Biochemist: Which surface of the target does this nanobody cover?

Structural biologist: The target is a bacterial PIN domain-containing protein, and the binder lies across charged helices and the strands and loops near its C-terminus. All structures and binding outcomes here are computed, not measured.

Biochemist: The target sequence is MAFLLDSNIIIYSYSSEYEYLRALIVDESCIVSEISRVEVLGYHKLKKEEEKYVKDVFKYAPIIVPDEDVFDRAIEIRKKYNLKLGDSLIAATASVHDLEIYTRNLGDFERVIGLKCFNPIH

The starting nanobody, numbered sequentially rather than by an antibody scheme, is EVQLVESGGGLVQPGGSLTLSCAASGFTFSLNSMAWYRQAPGKKRELVAGINREGIIEYMDSVKGRFTISRDNAKNSVYLQMNSLRAEDTAVYYCATNQSRDGESRGRSDILWGQGTLVTVSS

Predicted structure:
């Protein structure tokens, strides 16, 4: 089953503490979103070495560009569950594309009915 | 051991009503989302209705206005009131929960299923 990485999992995979997460990024079932590319690469405190690593992640990973169906679902999710904008878009992407979300924030995503979630962090 | 036991299925005429019940045990019921899924022969299992721990409810479009999901946390039970039944509602109905992993810091949000209860809508 294909899975969608939440933005924070991508960030954590840079550090040596969470190096085991890099196996997820190269997994053939791993998908990322353009939403995450904006969130991660647009961070104002992103360091040069970290930026280089993250650019490679988004260069080689399969990436979803949100479409109208994703935005419509994100509007519904945001209204109904009061999730932040980024989380609503990630949840909507997973919902529309039938993906499991890999995230540290199970509490927020588990509230969305029908959404499959997994926390890969030890 | 997690157990989900459905009841209330049966044969009913079009336009009739049924109430499905699901008794749950083996987990902290109030912290978990509960749902009803259905599967007709030759079709994929589909979400019919769900209710999360906060009481937020979702319905599939074709059952809105006809079906009502509810939960009773004191009885560890979830219900599906089905009104204005149609032939297309014929299916095996499954009670389901996404397991909240009490006492675990990580893990997969698995869907756990009951045995199912058959609903047949036929004249």
């Amino acid at each position: 089953m294909a899975f969608l990485l939440d933005s924070n999992i991508i960030i954590y995979s840079y550090s040596s503490e969470y190096e085991y997460l890099r196996a997820l990024i190269v997994d053939e079932s791993c998908i990322v979103s353009e939403i995450s590319r904006v969130e991660v690469l647009g961070y104002h405190k992103l360091k040069k070495e970290e930026e280089k690593y993250v650019k490679d992640v988004f260069k080689y990973a399969p990436i979803i560009v949100p479409d109208e169906d994703v935005f419509d679902r994100a509007i519904e999710i945001r209204k109904k569950y009061n999730l932040k904008l980024g989380d609503s878009l990630i949840a909507a992407t997973a919902s529309v594309h039938d993906l499991e979300i890999y995230t540290r924030n199970l509490g927020d995503f588990e509230r969305v009915i029908g959404l499959k979630c997994f926390n890969p962090i030890h | 051991e997690v157990q989900l036991v459905e009841s209330g299925g049966g044969l009913v005429q079009p336009g009739g009503s049924l109430t499905l019940s699901c008794a749950a045990s083996g987990f902290t019921f109030s912290l978990n989302s509960m749902a009803w899924y259905r599967q007709a022969p030759g079709k994929k299992r589909e979400l019919v209705a769900g209710i999360n721990r906060e009481g937020i409810i979702e319905y599939m479009d074709s059952v809105k206005g006809r079906f009502t999901i509810s939960r009773d946390n004191a009885k560890n039970s979830v219900y599906l009131q089905m009104n204005s039944l149609r032939a297309e509602d014929t299916a095996v109905y499954y009670c389901a929960t996404n397991q909240s992993r009490d006492g675990e810091s990580r893990g997969r949000s698995d869907i756990l299923w009951g045995q199912g209860t058959l609903v047949t809508v036929s004249s």

The best design so far is the parent of each mutant. Does R108L increase binding, decrease it or leave it unchanged?

Structural biologist: It decreases predicted binding. Arg108, in the binder's CDR3, lies against target Glu100 and forms a salt bridge with it. Leucine cannot pair with that charge, which may be why the mutant has no reliable pose.

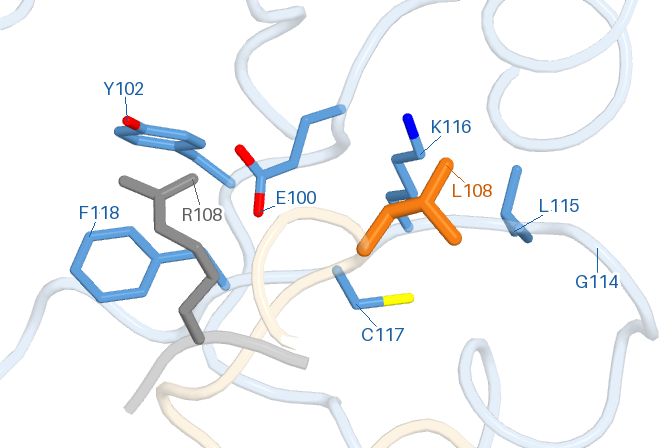
R108L near target Glu100 and Tyr102, with the old side chain gray, the new one orange and target residues blue. Only one of the repeated predictions is pictured each time, with dashes for its possible hydrogen bonds; some don't hold up in repeat predictions, and the text doesn't count them.

Biochemist: Is S33Y+N98I an improvement?

Structural biologist: No, a predicted regression. Binder Ser33 in CDR1 grazes target Glu110, and Asn98 in CDR3 grazes target Leu115. The replacements might crowd the interface, but their placement is uncertain and neither can be blamed alone.

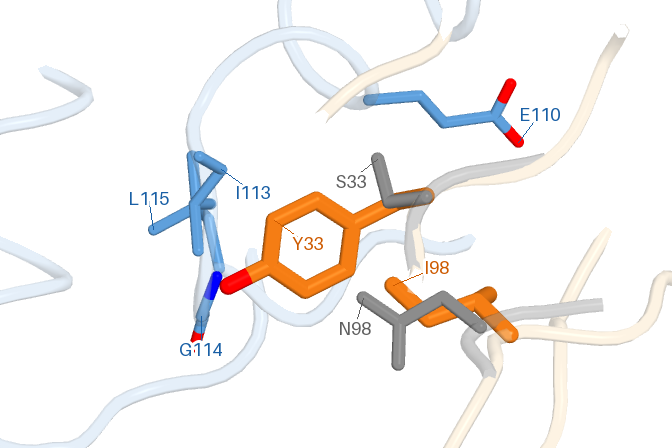
S33Y+N98I overlaid on the parent's pose, near target Glu110 and Leu115.

Biochemist: Suppose someone swaps in E54R+R108G. Is that an upgrade?

Structural biologist: No, a computed downgrade, with no dependable pose. Both edits remove salt bridges: CDR2 Glu54 pairs with target Arg111, and binder Arg108 with target Glu100. An arginine facing Arg111 could also add repulsion.

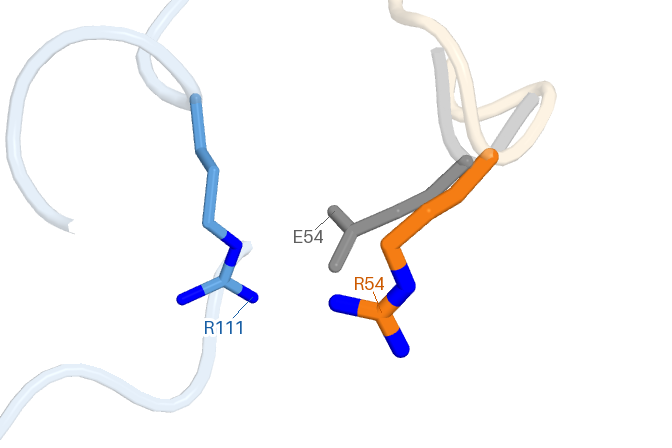
E54R overlaid on the parent's pose, beside target Arg111.

Biochemist: What happens to affinity with D102N?

Structural biologist: Predicted affinity rises, and this becomes the parent. Neither aspartate nor asparagine at this CDR3 position keeps a lasting hold on the target, and binder Arg53 loses its hydrogen bond to the backbone of target Gly107. The contacts don't explain the gain.

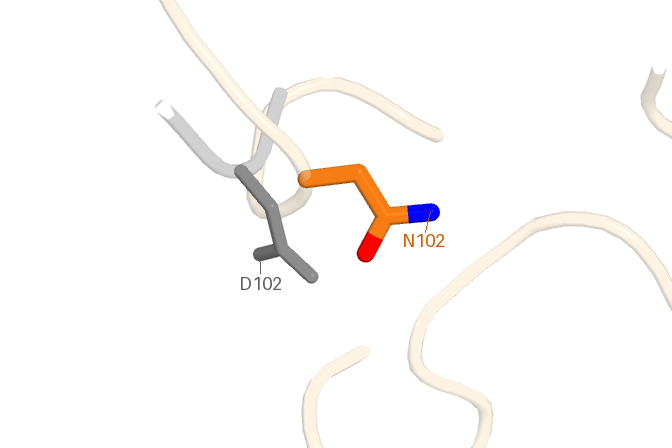
D102N, with no target residue close enough to draw.

Biochemist: How does E54Q+R108T bind compared with that parent?

Structural biologist: Far more weakly, by prediction, and it cannot be placed with confidence. Glutamine lacks the charge that pairs binder Glu54 with target Arg111. Threonine is probably too short to replace binder Arg108, which in this parent hydrogen-bonds to target Tyr102.

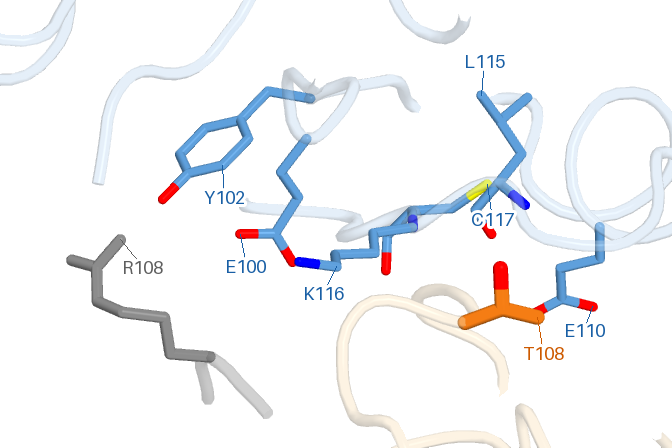
R108T overlaid on the parent's pose, near target Glu100 and Tyr102.

Biochemist: How would you classify the effect of G50N+N98D?

Structural biologist: As a large decrease in predicted binding. CDR2 Gly50 just brushes target Ile113, as binder Asn98 does target Leu115. Added polar bulk or charge may suit those hydrophobic neighbours poorly, though there is no trustworthy pose to confirm it.

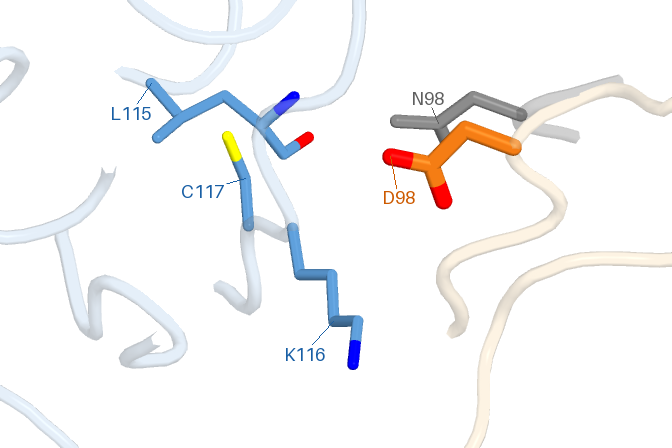
N98D overlaid on the parent's pose, near target Leu115, Lys116 and Cys117.

Biochemist: Does I56D improve binding?

Structural biologist: No, it is a severe modelled regression, leaving the pose uncertain. CDR2 Ile56 rests against target Lys80 and Tyr81. Aspartate might seem a good partner for lysine, but this spot probably needs nonpolar contact with the lysine's hydrocarbon stem and the tyrosine ring.

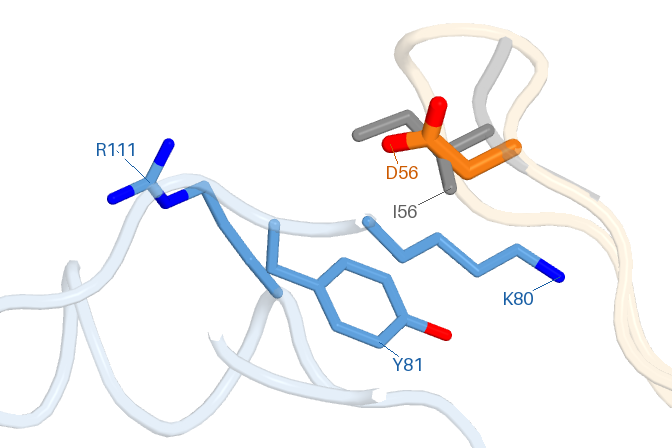
I56D with target Lys80, Tyr81 and Arg111.

Biochemist: Would I57Q+G107F be an upgrade?

Structural biologist: No, a steep predicted downgrade, without a settled pose. CDR2 Ile57 hydrogen-bonds to target Lys80 through its own backbone, which glutamine could also do. Binder Gly107 skims target Phe118, so a ring there might clash or reshape CDR3, but the two effects cannot be separated.

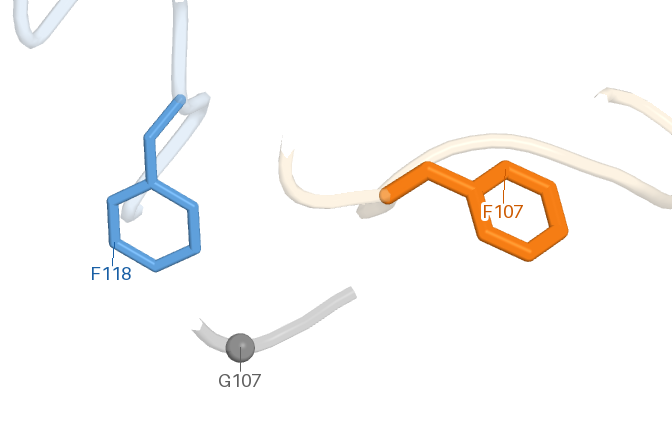
G107F overlaid on the parent's pose, beside target Phe118.

Biochemist: What does D110L do to affinity?

Structural biologist: Computed affinity holds about steady, so the parent stays. CDR3 Asp110 sits near the like charge of target Glu100. Leucine removes that charge but finds no stable contact, while binder Arg106 gains contact with target His122. Relieving the repulsion seems insufficient by itself.

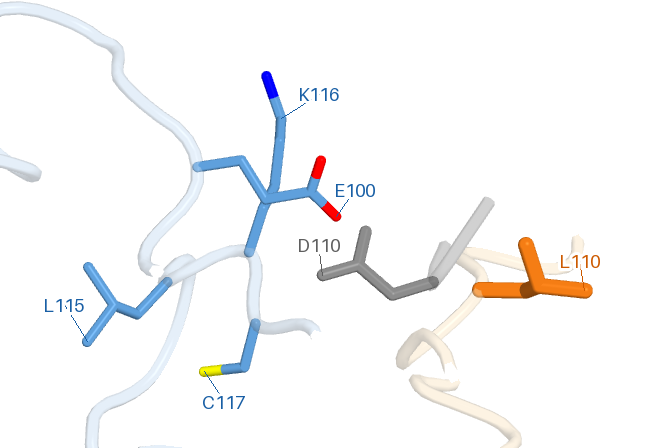
D110L near target Glu100 and Lys116.

Biochemist: How does N98I+G103Y compare with the parent?

Structural biologist: It is predicted to bind far more tightly, and both edits carry forward. Binder Ile98 packs against target Gly114, where asparagine only grazed Leu115. Binder Gly103 had no regular partner, but Tyr103 lies against target His122 and makes a backbone-to-backbone hydrogen bond with Asn119.

Elsewhere, binder Ser100 now meets target Leu106 and Glu110, and binder Arg101 forms a salt bridge with target Glu100, although binder Asn52 leaves target Ile113. This suggests that CDR3 settles differently. N98I also appears in the poorer mutant with S33Y, so its company evidently matters.

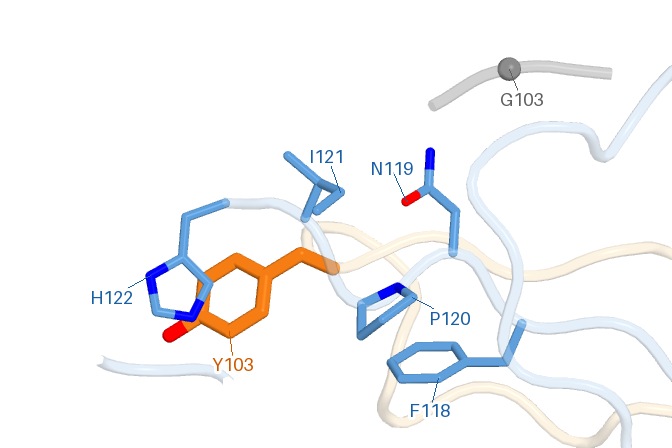
G103Y near target Asn119 and His122, with the previous binder overlaid on the new pose.

Biochemist: Is binding increased, decreased or unchanged by I57M+E58K?

Structural biologist: Greatly decreased in the prediction, with no credible pose. CDR2 Glu58 forms a salt bridge with target Arg73, hydrogen-bonds to Tyr81 and packs against Lys80, Tyr81 and Ile113. Reversing its charge in that basic patch is the likelier cause, since methionine could keep binder Ile57's backbone bond to target Lys80.

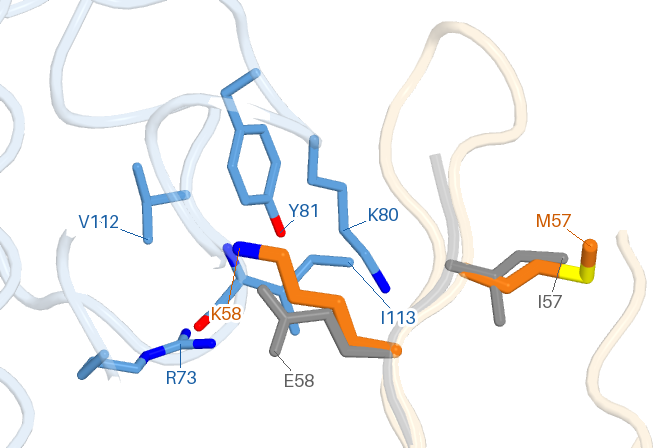
I57M+E58K overlaid on the parent's pose, near target Arg73, Lys80 and Tyr81.

Biochemist: Does Y103K represent an improvement?

Structural biologist: No, a large computed regression. Lysine keeps neither of the tyrosine's contacts, with target Asn119 and His122. Binder Arg101 also loses target Glu100, Cys117 and Phe118. Binder Arg108 returns to target Glu100 and Tyr102, and binder Asn52 to target Ile113, without compensating. The ring plausibly anchors the surrounding loop.

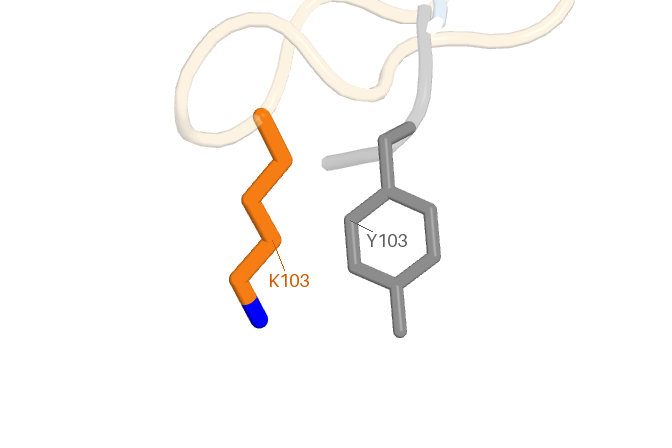
Y103K, with the parent overlaid on the new pose and no target residue close enough to draw.

Biochemist: Would swapping in E54Y+R101S be an upgrade?

Structural biologist: No, a major predicted downgrade. Binder Tyr54 still touches target Arg111, but without a salt bridge. Binder Ser101 keeps the backbone bond to target Asn119 but loses the Glu100 bridge, the Cys117 backbone bond and the Phe118 packing. Binder Arg53 and Asp110 also release target Glu110 and Lys116 respectively, while binder Asn52 regains target Ile113. Lost charge pairing probably contributes.

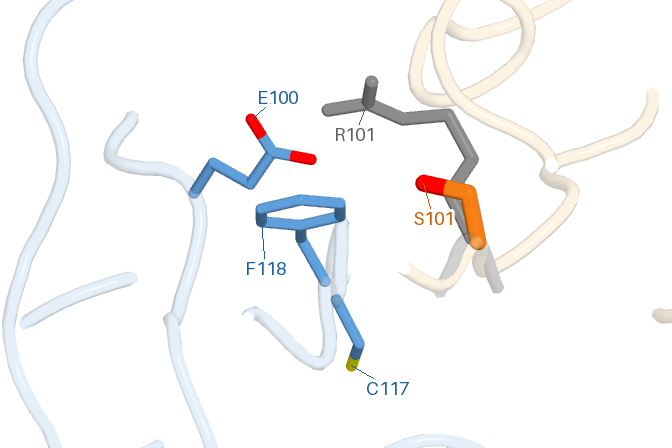
R101S with target Glu100, Cys117 and Phe118.

Biochemist: What happens to affinity when S33Q+D110Q is introduced?

Structural biologist: Modelled affinity rises, making this the parent. Where Ser33 hardly reached the target, binder Gln33 hydrogen-bonds to the backbone of target Glu110, Val112 and Gly114. Binder Gln110 stays against target Lys116 and replaces the like-charge encounter with Glu100 by a hydrogen bond and packing. Either edit could supply the gain. Binder Asn52 also recovers target Ile113, while binder Glu58 comes near the like charge of target Glu76.

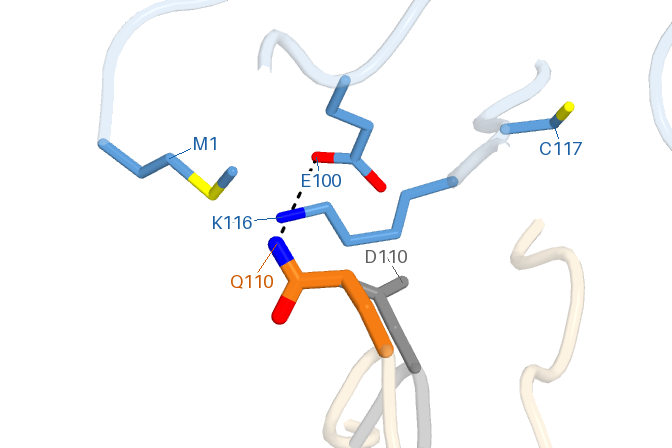
D110Q near target Glu100 and Lys116.

Biochemist: How does E58T bind relative to the parent?

Structural biologist: More weakly, the prediction says. Threonine still touches target Ile113 and avoids the charge of Glu76, but gives up the Arg73 salt bridge, the Tyr81 hydrogen bond and the packing against Lys80 and Tyr81. Glutamate's reach and charge both appear useful.

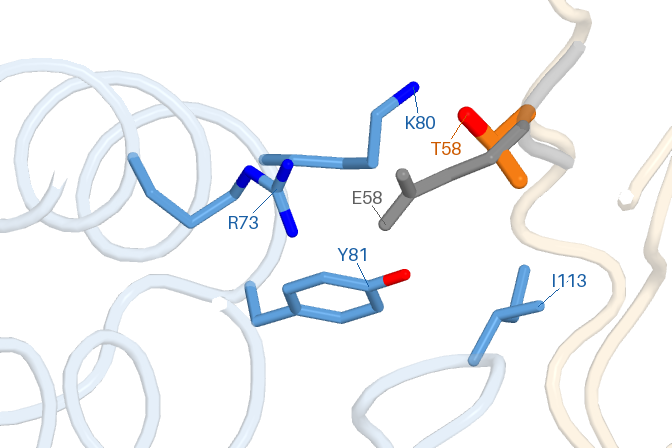
E58T with target Arg73, Lys80, Tyr81 and Ile113.

Biochemist: Which design is best overall?

Structural biologist: The one carrying S33Q+N98I+D102N+G103Y+D110Q. It has a confidently modelled interface and is predicted to bind far better than the start.

Its sequence is EVQLVESGGGLVQPGGSLTLSCAASGFTFSLNQMAWYRQAPGKKRELVAGINREGIIEYMDSVKGRFTISRDNAKNSVYLQMNSLRAEDTAVYYCATIQSRNYESRGRSQILWGQGTLVTVSS

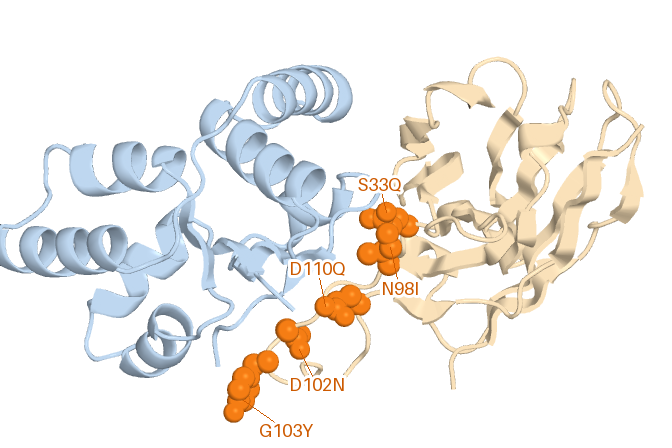
The final complex, with the target pale blue, the binder pale orange and side chains that differ from the start as orange spheres.

Biochemist: So what does this target want from a binder?

Structural biologist: In CDR2, the predictions favor acidic Glu54 and Glu58 facing target Arg111 and Arg73, with hydrophobic Ile56 against target Lys80 and Tyr81. In CDR3, they favor aromatic Tyr103 on target His122, and Arg101 pairing with target Glu100 while its backbone bonds to Cys117 and Asn119. Neutral Asn102 is preferred to aspartate on the binder, for unclear reasons.

With support only from paired edits, they also favor hydrogen-bonding glutamines at binder positions 33 and 110 and nonpolar Ile98. They disfavor removing or reversing the CDR2 acids' charges, placing aspartate at 56 or lysine at 103 and, less certainly, adding bulk at binder Gly50 or Gly107.